# Designing a nanobody against a bacterial nucleoside phosphorylase

The target is a bacterial pyrimidine/purine nucleoside phosphorylase. The site spans strand residues and neighbouring loops, presenting aromatic, polar and charged side chains.

Target sequence: MSDKFDNVSVGKKANVFFDGKCVSHSVFFPDGSRKTVGVILPGSQLTFNVGAPELMEITSGTCDVKIAGEAAFKTYTAGTSFKVAENGSFDIHAKDEVNYVCSFG

Starting nanobody: QVQLVESGGGLVRTGGSLRLSCAASGSLSGNYFMKWYRQAPGLQREWIATILGDGTVFYASSVEGRFTGSRENEETVYLYLNNLEPEDTAVYYCEVVDEGGRRDYWGQGTQVTVSS

Predicted structure:
């Protein structure tokens, strides 16, 4: 996984969730696709409800994630990822500062 | 809930122009953007343009220079289709991506038919 994206546009207005416990920016690619690059603050325990399917790639830190319909939390660290189905949800518990890239579709 | 209504499609001759509009209604966050796509019969849906909240527009290379996207207000965007060719015949769709609500919404589409 590269540490950076090249030839992209970045949305200046942040996406702010849960009173600032999760913050991200949209990144727009020349092919019309979008990703978000974000951070979840240490100790956060958040529930996300999604519309489009998502791929969540953890780029740093450690979190426990439970996807709705699954029996238990699983641990994710840098270089690991999980998918969330259309109209799905997940709980994420950040053990430290968690950085991620989210893809849609 | 958010609803999208596309309009402005129709039959036009080669070389003609149309203006498509997409109006969003309902509860959107303050952080969203809108996209135009098209789909010709038997083909995959093709991205055309993305229109950000500040009016910045990104275009697919296939339409750059001929199509112009614009934002009229927070709820309405246009797509100006100029110098139309038969290959532009398709159903044109609008999508709203609501980043704050982490959801996206699609319209029903509007038909554009370009005759020779």
């Amino acid at each position: 996984m590269s540490d950076k994206f090249d030839n992209v546009s970045v949305g200046k207005k942040a996406n702010v969730f849960f009173d600032g416990k999760c913050v991200s920016h949209s990144v727009f690619f020349p092919d019309g696709s979008r990703k978000t690059v974000g951070v979840i603050l240490p100790g956060s325990q958040l529930t996300f409800n999604v519309g489009a399917p998502e791929l969540m790639e953890i780029t740093s830190g450690t979190c426990d994630v439970k996807i709705a319909g699954e029996a238990a939390f699983k641990t994710y660290t840098a270089g690991t990822s999980f998918k969330v189905a259309e109209n799905g949800s997940f709980d994420i518990h950040a053990k430290d500062e968690v950085n991620y890239v989210c893809s849609f579709g | 809930q958010v609803q999208l209504v596309e309009s402005g499609g129709g039959l036009v001759r080669t070389g003609g122009s149309l203006r498509l509009s997409c109006a969003a209604s309902g509860s959107l966050s303050g952080n969203y953007f809108m996209k135009w796509y098209r789909q010709a019969p038997g083909l995959q849906r093709e991205w055309i343009a993305t229109i950000l909240g500040d009016g910045t527009v990104f275009y697919a290379s296939s339409v750059e220079g001929r199509f112009t996207g614009s934002r009229e207000n927070e709820e309405t965007v246009y797509l100006y289709l100029n110098n139309l060719e038969p290959e532009d015949t398709a159903v044109y769709y609008c999508e709203v991506v609501d980043e704050g609500g982490r959801r996206d919404y699609w319209g029903q589409g509007t038909q554009v038919t370009v005759s020779s």

All structures and binding effects here are computed, and none is measured. Numbering is sequential along each chain, not an antibody scheme. Residues belong to the nanobody unless marked as the target's. Each design is made from, and compared with, the current lead, initially the starting sequence.

1. What does E99Q do in CDR3? E99 forms a salt bridge with target R34 and hydrogen bonds with target N15 and S26. The design ranks far lower, and no reliable bound arrangement emerges. Glutamine is similar in size but neutral, so the negative charge probably matters.

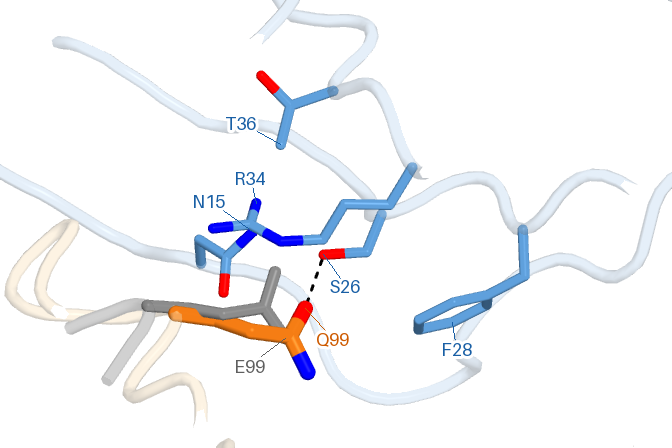
E99Q near target N15, S26 and R34, with the old side chain gray, the new one orange and target residues blue. The close-ups each come from a single predicted structure, whose polar contacts are dashed; the text follows the consensus of the predictions, so the two can differ.

2. How does G101K fare? G101, in CDR3, makes no lasting contact with the target. The replacement is predicted to improve binding and joins the current lead. Lysine makes no lasting contact either, but D104 gains a hydrogen bond to the backbone of target A52, while E99 loses its bond to target N15. The effect may be indirect, through loop shape.

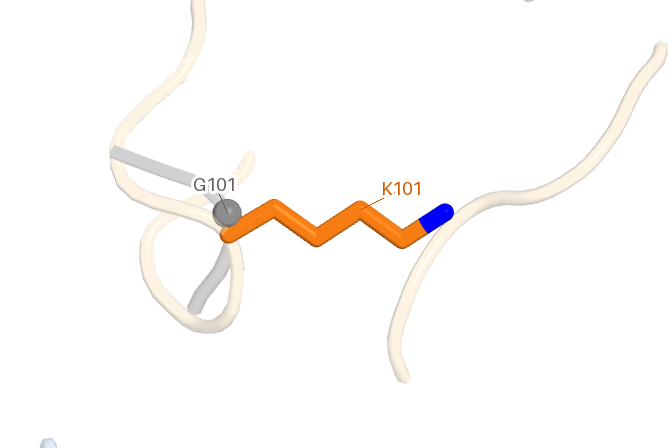
G101K, with no target residue close enough to draw.

3. What follows from N31D+F33P in CDR1? N31 rests against target K13 and hydrogen bonds to target N15, while F33 lies against target F28 and R34. The pair is predicted to destabilize the complex greatly, leaving its geometry uncertain. Aspartate removes a hydrogen-bond donor, and proline removes an aromatic ring and constrains the backbone; either could be responsible.

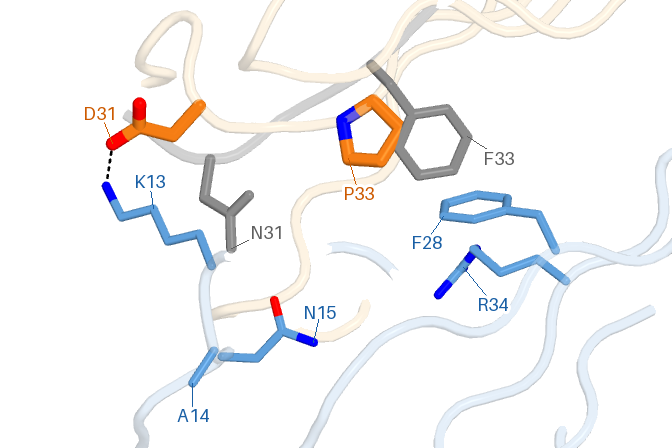
N31D+F33P near target K13, N15, F28 and R34.

4. What about G100R? G100, in CDR3, only grazes target F17. The design ranks about level, and the current lead stays. Arginine just brushes target V16 and F17. Contacts appear elsewhere, between N31 and target A14, E99 and target N15, and R103 and target G51, but bring no clear predicted gain.

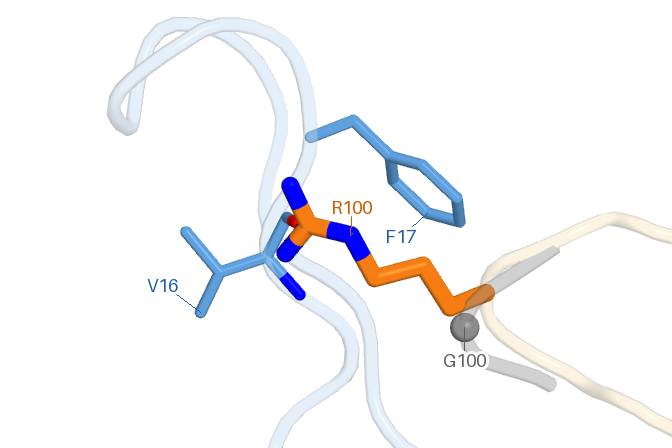
G100R beside target V16 and F17.

5. How does L52N affect CDR2? L52 sits against the ring of target F28. The modelled interaction gets weaker. Asparagine hardly reaches that ring, and F58 loses its contact with it too, suggesting that this patch needs nonpolar cover.

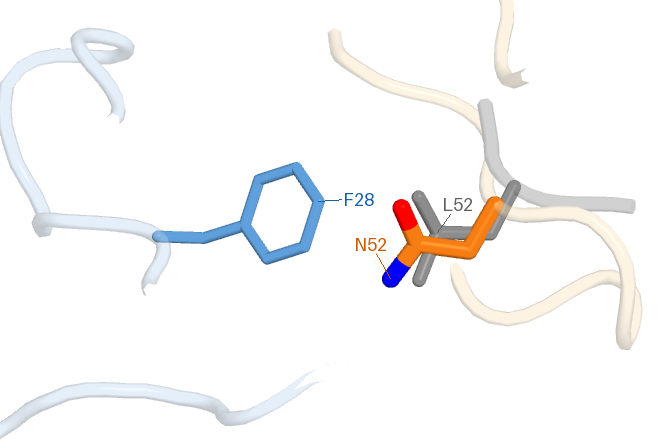
L52N beside target F28.

6. What happens with F33Y+F58I? F33 contacts target F28 and R34, and F58, in CDR2, contacts target S9 and F28. This design is inferior by the score. Tyrosine keeps both contacts and adds a hydrogen bond to target R34, but isoleucine loses target S9, and D104 loses its bond to target A52. Those losses may outweigh the gain, though neither replacement can be blamed individually.

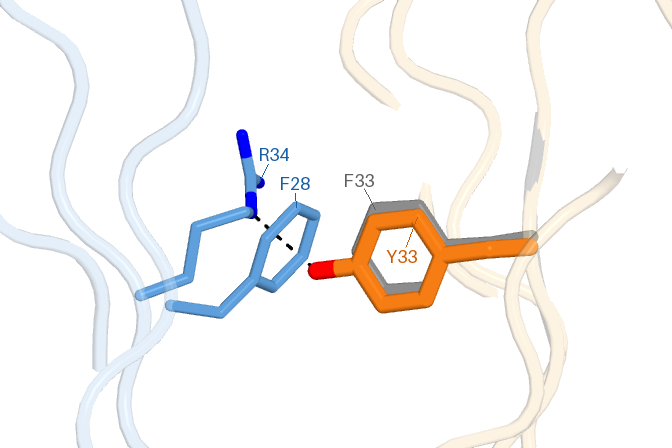
F33Y beside target F28 and R34.

7. What is the effect of E99N? In the current lead, E99 touches target N15, hydrogen bonds to target S26 and pairs with target R34. The replacement is predicted to impair binding severely. Asparagine hydrogen bonds to target N15 and R34, but the salt bridge and the bond to target S26 are gone. As with glutamine, a neutral amide seems a poor substitute for the carboxylate.

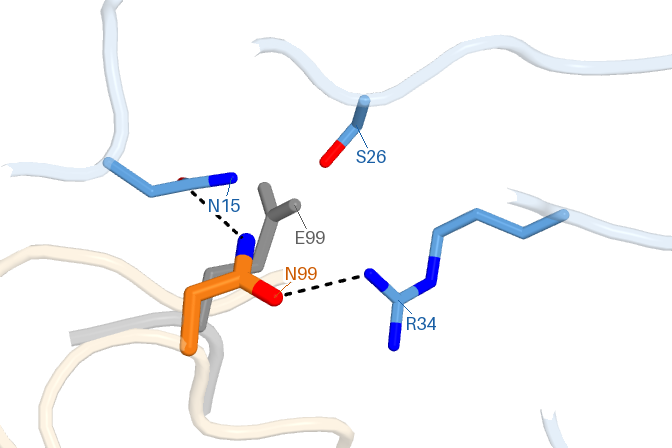
E99N among target N15, S26 and R34.

8. How does E99L+D104W turn out? E99 holds the salt bridge to target R34, and D104, in CDR3, bonds to the backbone of target A52. The design ranks much lower and cannot be placed on the target with confidence. Losing the charge at 99 could suffice, given the earlier designs, so tryptophan's own effect is unknown.

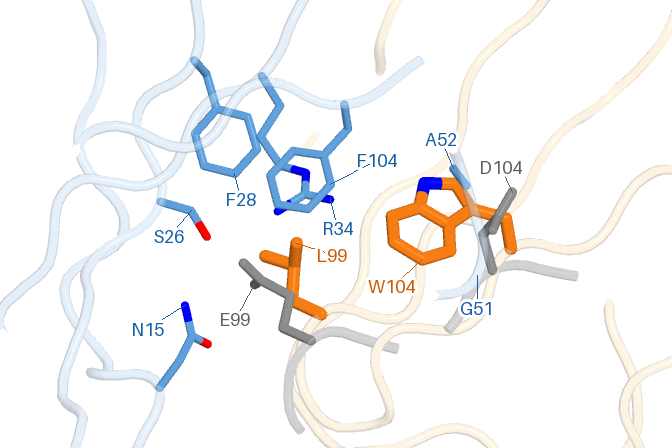
E99L+D104W near target N15, S26, R34 and A52.

9. What does V97I do? V97, in CDR3, makes only glancing contact with target R34. Predicted binding is essentially unchanged, and the replacement is not kept. Isoleucine touches target R34 just as lightly, while E99 regains its bond to target N15. The position apparently tolerates a slightly larger aliphatic side chain.

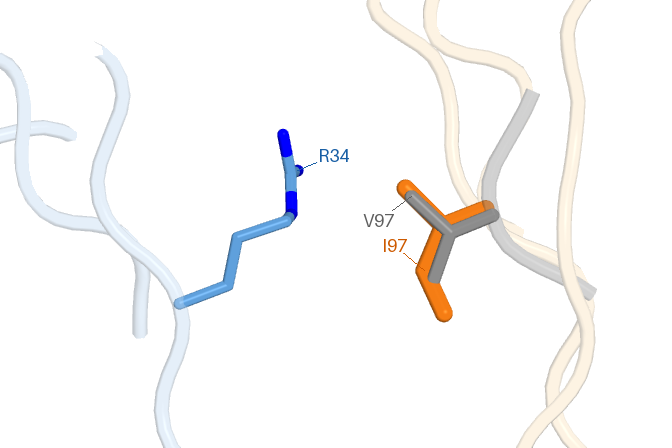
V97I beside target R34.

10. And V97Y+G100K? V97 and G100 lie at the fringes of target R34 and F17, respectively. The modelled interaction weakens. Tyrosine settles against target R34 and F104, while lysine skims target V16 and F17. T50 gains contact with target F28, and D104 loses its bond to target A52. The ring's bulk might displace CDR3, but the two replacements cannot be separated.

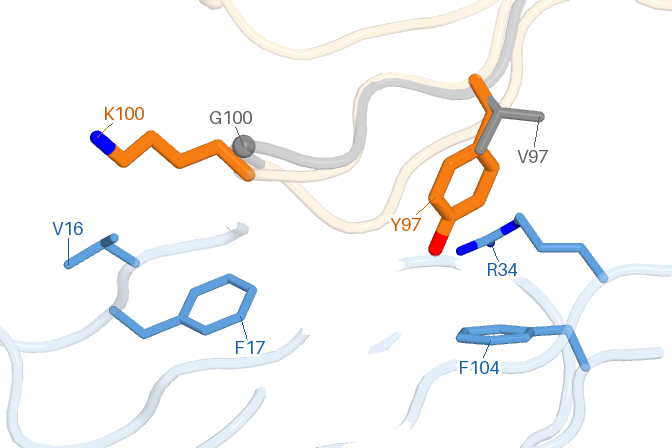
V97Y+G100K near target V16, F17, R34 and F104.

11. What comes of V97T, at the same light contact with target R34? The design ranks lower. Threonine still only grazes that arginine. E99 regains its bond to target N15 and R102 meets target F17, but D104's bond to target A52 disappears. The contacts offer no clear explanation; since isoleucine is tolerated, the position may prefer aliphatic character.

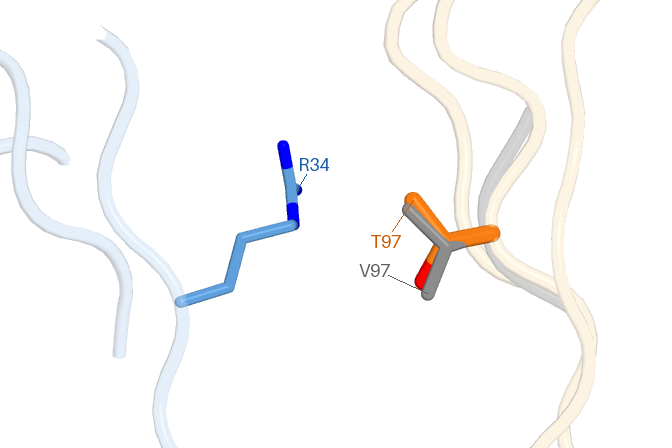
V97T beside target R34.

12. How does R102S fare in CDR3? R102 lies against target F48, forms a salt bridge with target E54 and shares a backbone hydrogen bond with target G51. The replacement is predicted to destabilize the complex sharply, and no trustworthy binding geometry remains. Serine probably lacks both the reach and the charge this position needs.

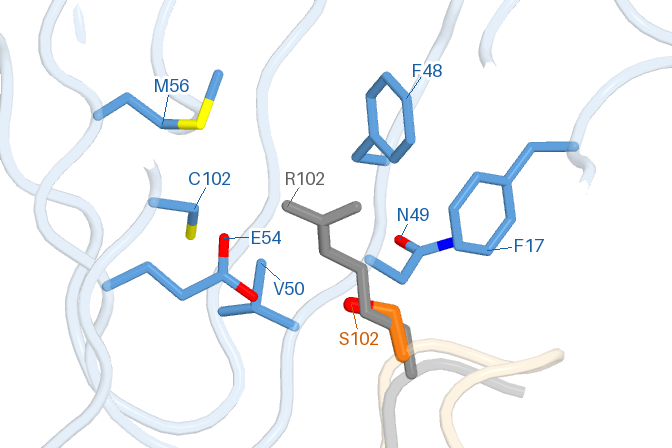
R102S near target F17, F48 and E54.

13. What does F58Y do? F58 rests on target S9 and F28. The design is inferior by the score. Tyrosine hydrogen bonds to target S9 and touches target F28 and P30, while E99 loses contact with target N15. The new contacts do not explain the decline, though burying a hydroxyl may cost more than its bond returns.

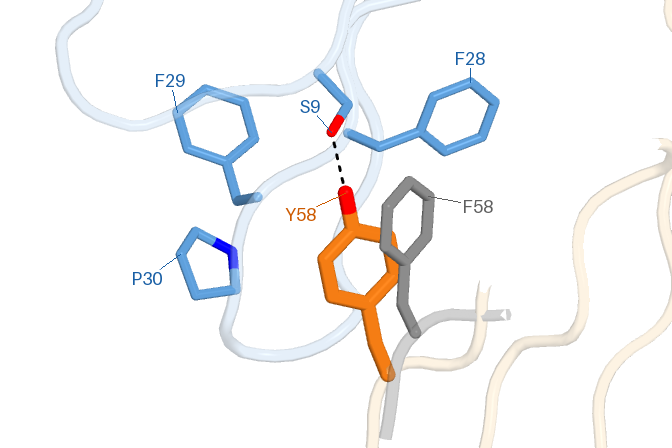
F58Y beside target S9, F28 and P30.

14. What follows from G30S+F58L? G30, in CDR1, hydrogen bonds through its backbone to target K13, and F58 contacts target S9 and F28. The modelled interaction gets stronger, and both replacements enter the current lead. Serine adds a second bond to target K13, while leucine keeps both of phenylalanine's contacts. N31 now bonds to the backbone of target A14 and E99 to target N15, although D104 loses target A52. A better-seated CDR1 may help, but neither replacement can be credited alone.

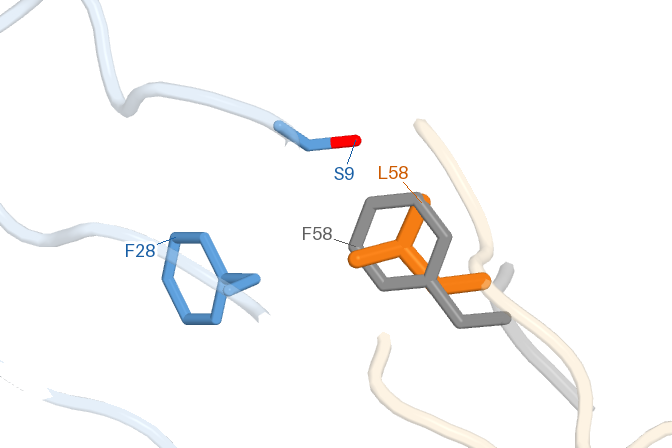
F58L beside target S9 and F28.

15. What about N31F? N31 now touches target K13 and hydrogen bonds to target N15 and the backbone of target A14. The design ranks far lower. Phenylalanine lies against target K13 and N15 but makes neither bond, and L58 loses contact with target S9. This spot seems to need a compact polar amide.

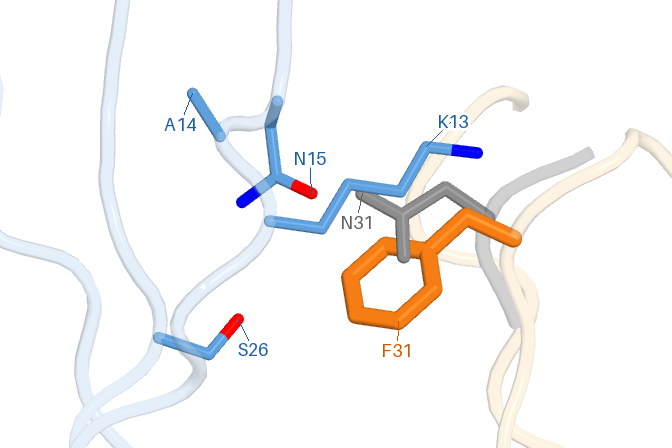
N31F near target K13, A14 and N15.

16. How does G100L turn out? G100 still scarcely reaches target F17. The replacement is predicted to improve binding greatly, and this design becomes the current lead. Leucine nestles against target N15 and F17, and R103 gains a bond to the backbone of target V50, though S30 loses its extra bond to target K13. A branched nonpolar side chain probably covers the aromatic ring better than the flexible, charged arginine and lysine do.

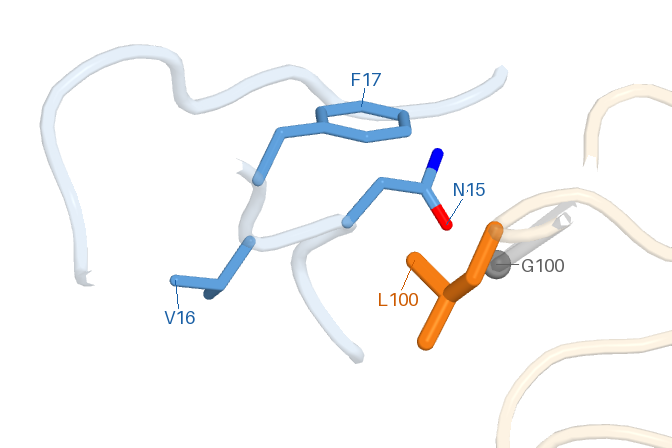
G100L beside target N15, V16 and F17.

17. What does K101R change? K101 now lightly brushes target N49. The design ranks about the same, so lysine stays. Arginine makes the same faint contact, suggesting that the two are interchangeable at this edge.

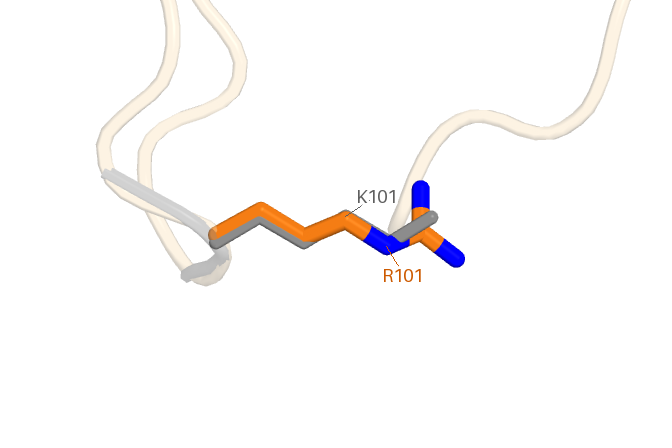
K101R, with no target residue close enough to draw.

The best design overall is design 16, carrying G30S+F58L+G100L+G101K. It ranks far higher than the starting nanobody, and its interface is predicted with confidence.

Final sequence: QVQLVESGGGLVRTGGSLRLSCAASGSLSSNYFMKWYRQAPGLQREWIATILGDGTVLYASSVEGRFTGSRENEETVYLYLNNLEPEDTAVYYCEVVDELKRRDYWGQGTQVTVSS

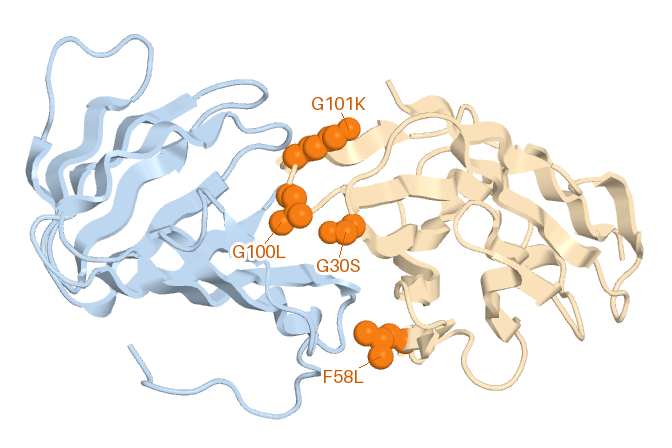
The final complex, with the target pale blue, the nanobody pale orange and side chains that differ from the start as orange spheres.

The predictions favor two charged anchors in CDR3: E99 facing target R34, N15 and S26, and R102 reaching target E54 beside F48. Between them, leucine at 100 covers target F17. Target F28 is best met by nonpolar side chains, here F33, L52 and L58, with T50 alongside. In CDR1, N31 supplies hydrogen bonds to target A14 and N15, and the backbone at 30 holds target K13. Lysine or arginine suits 101, and valine or isoleucine suits 97. K35 and W47 contact the target around G32 and R103 reaches target V50, G51 and N87, though none of these three is varied.

The predictions argue against neutralizing either anchor, putting an aromatic ring at 31, or adding polarity at 52, 58 or 97. An extra hydrogen bond alone is no guarantee of stronger predicted binding.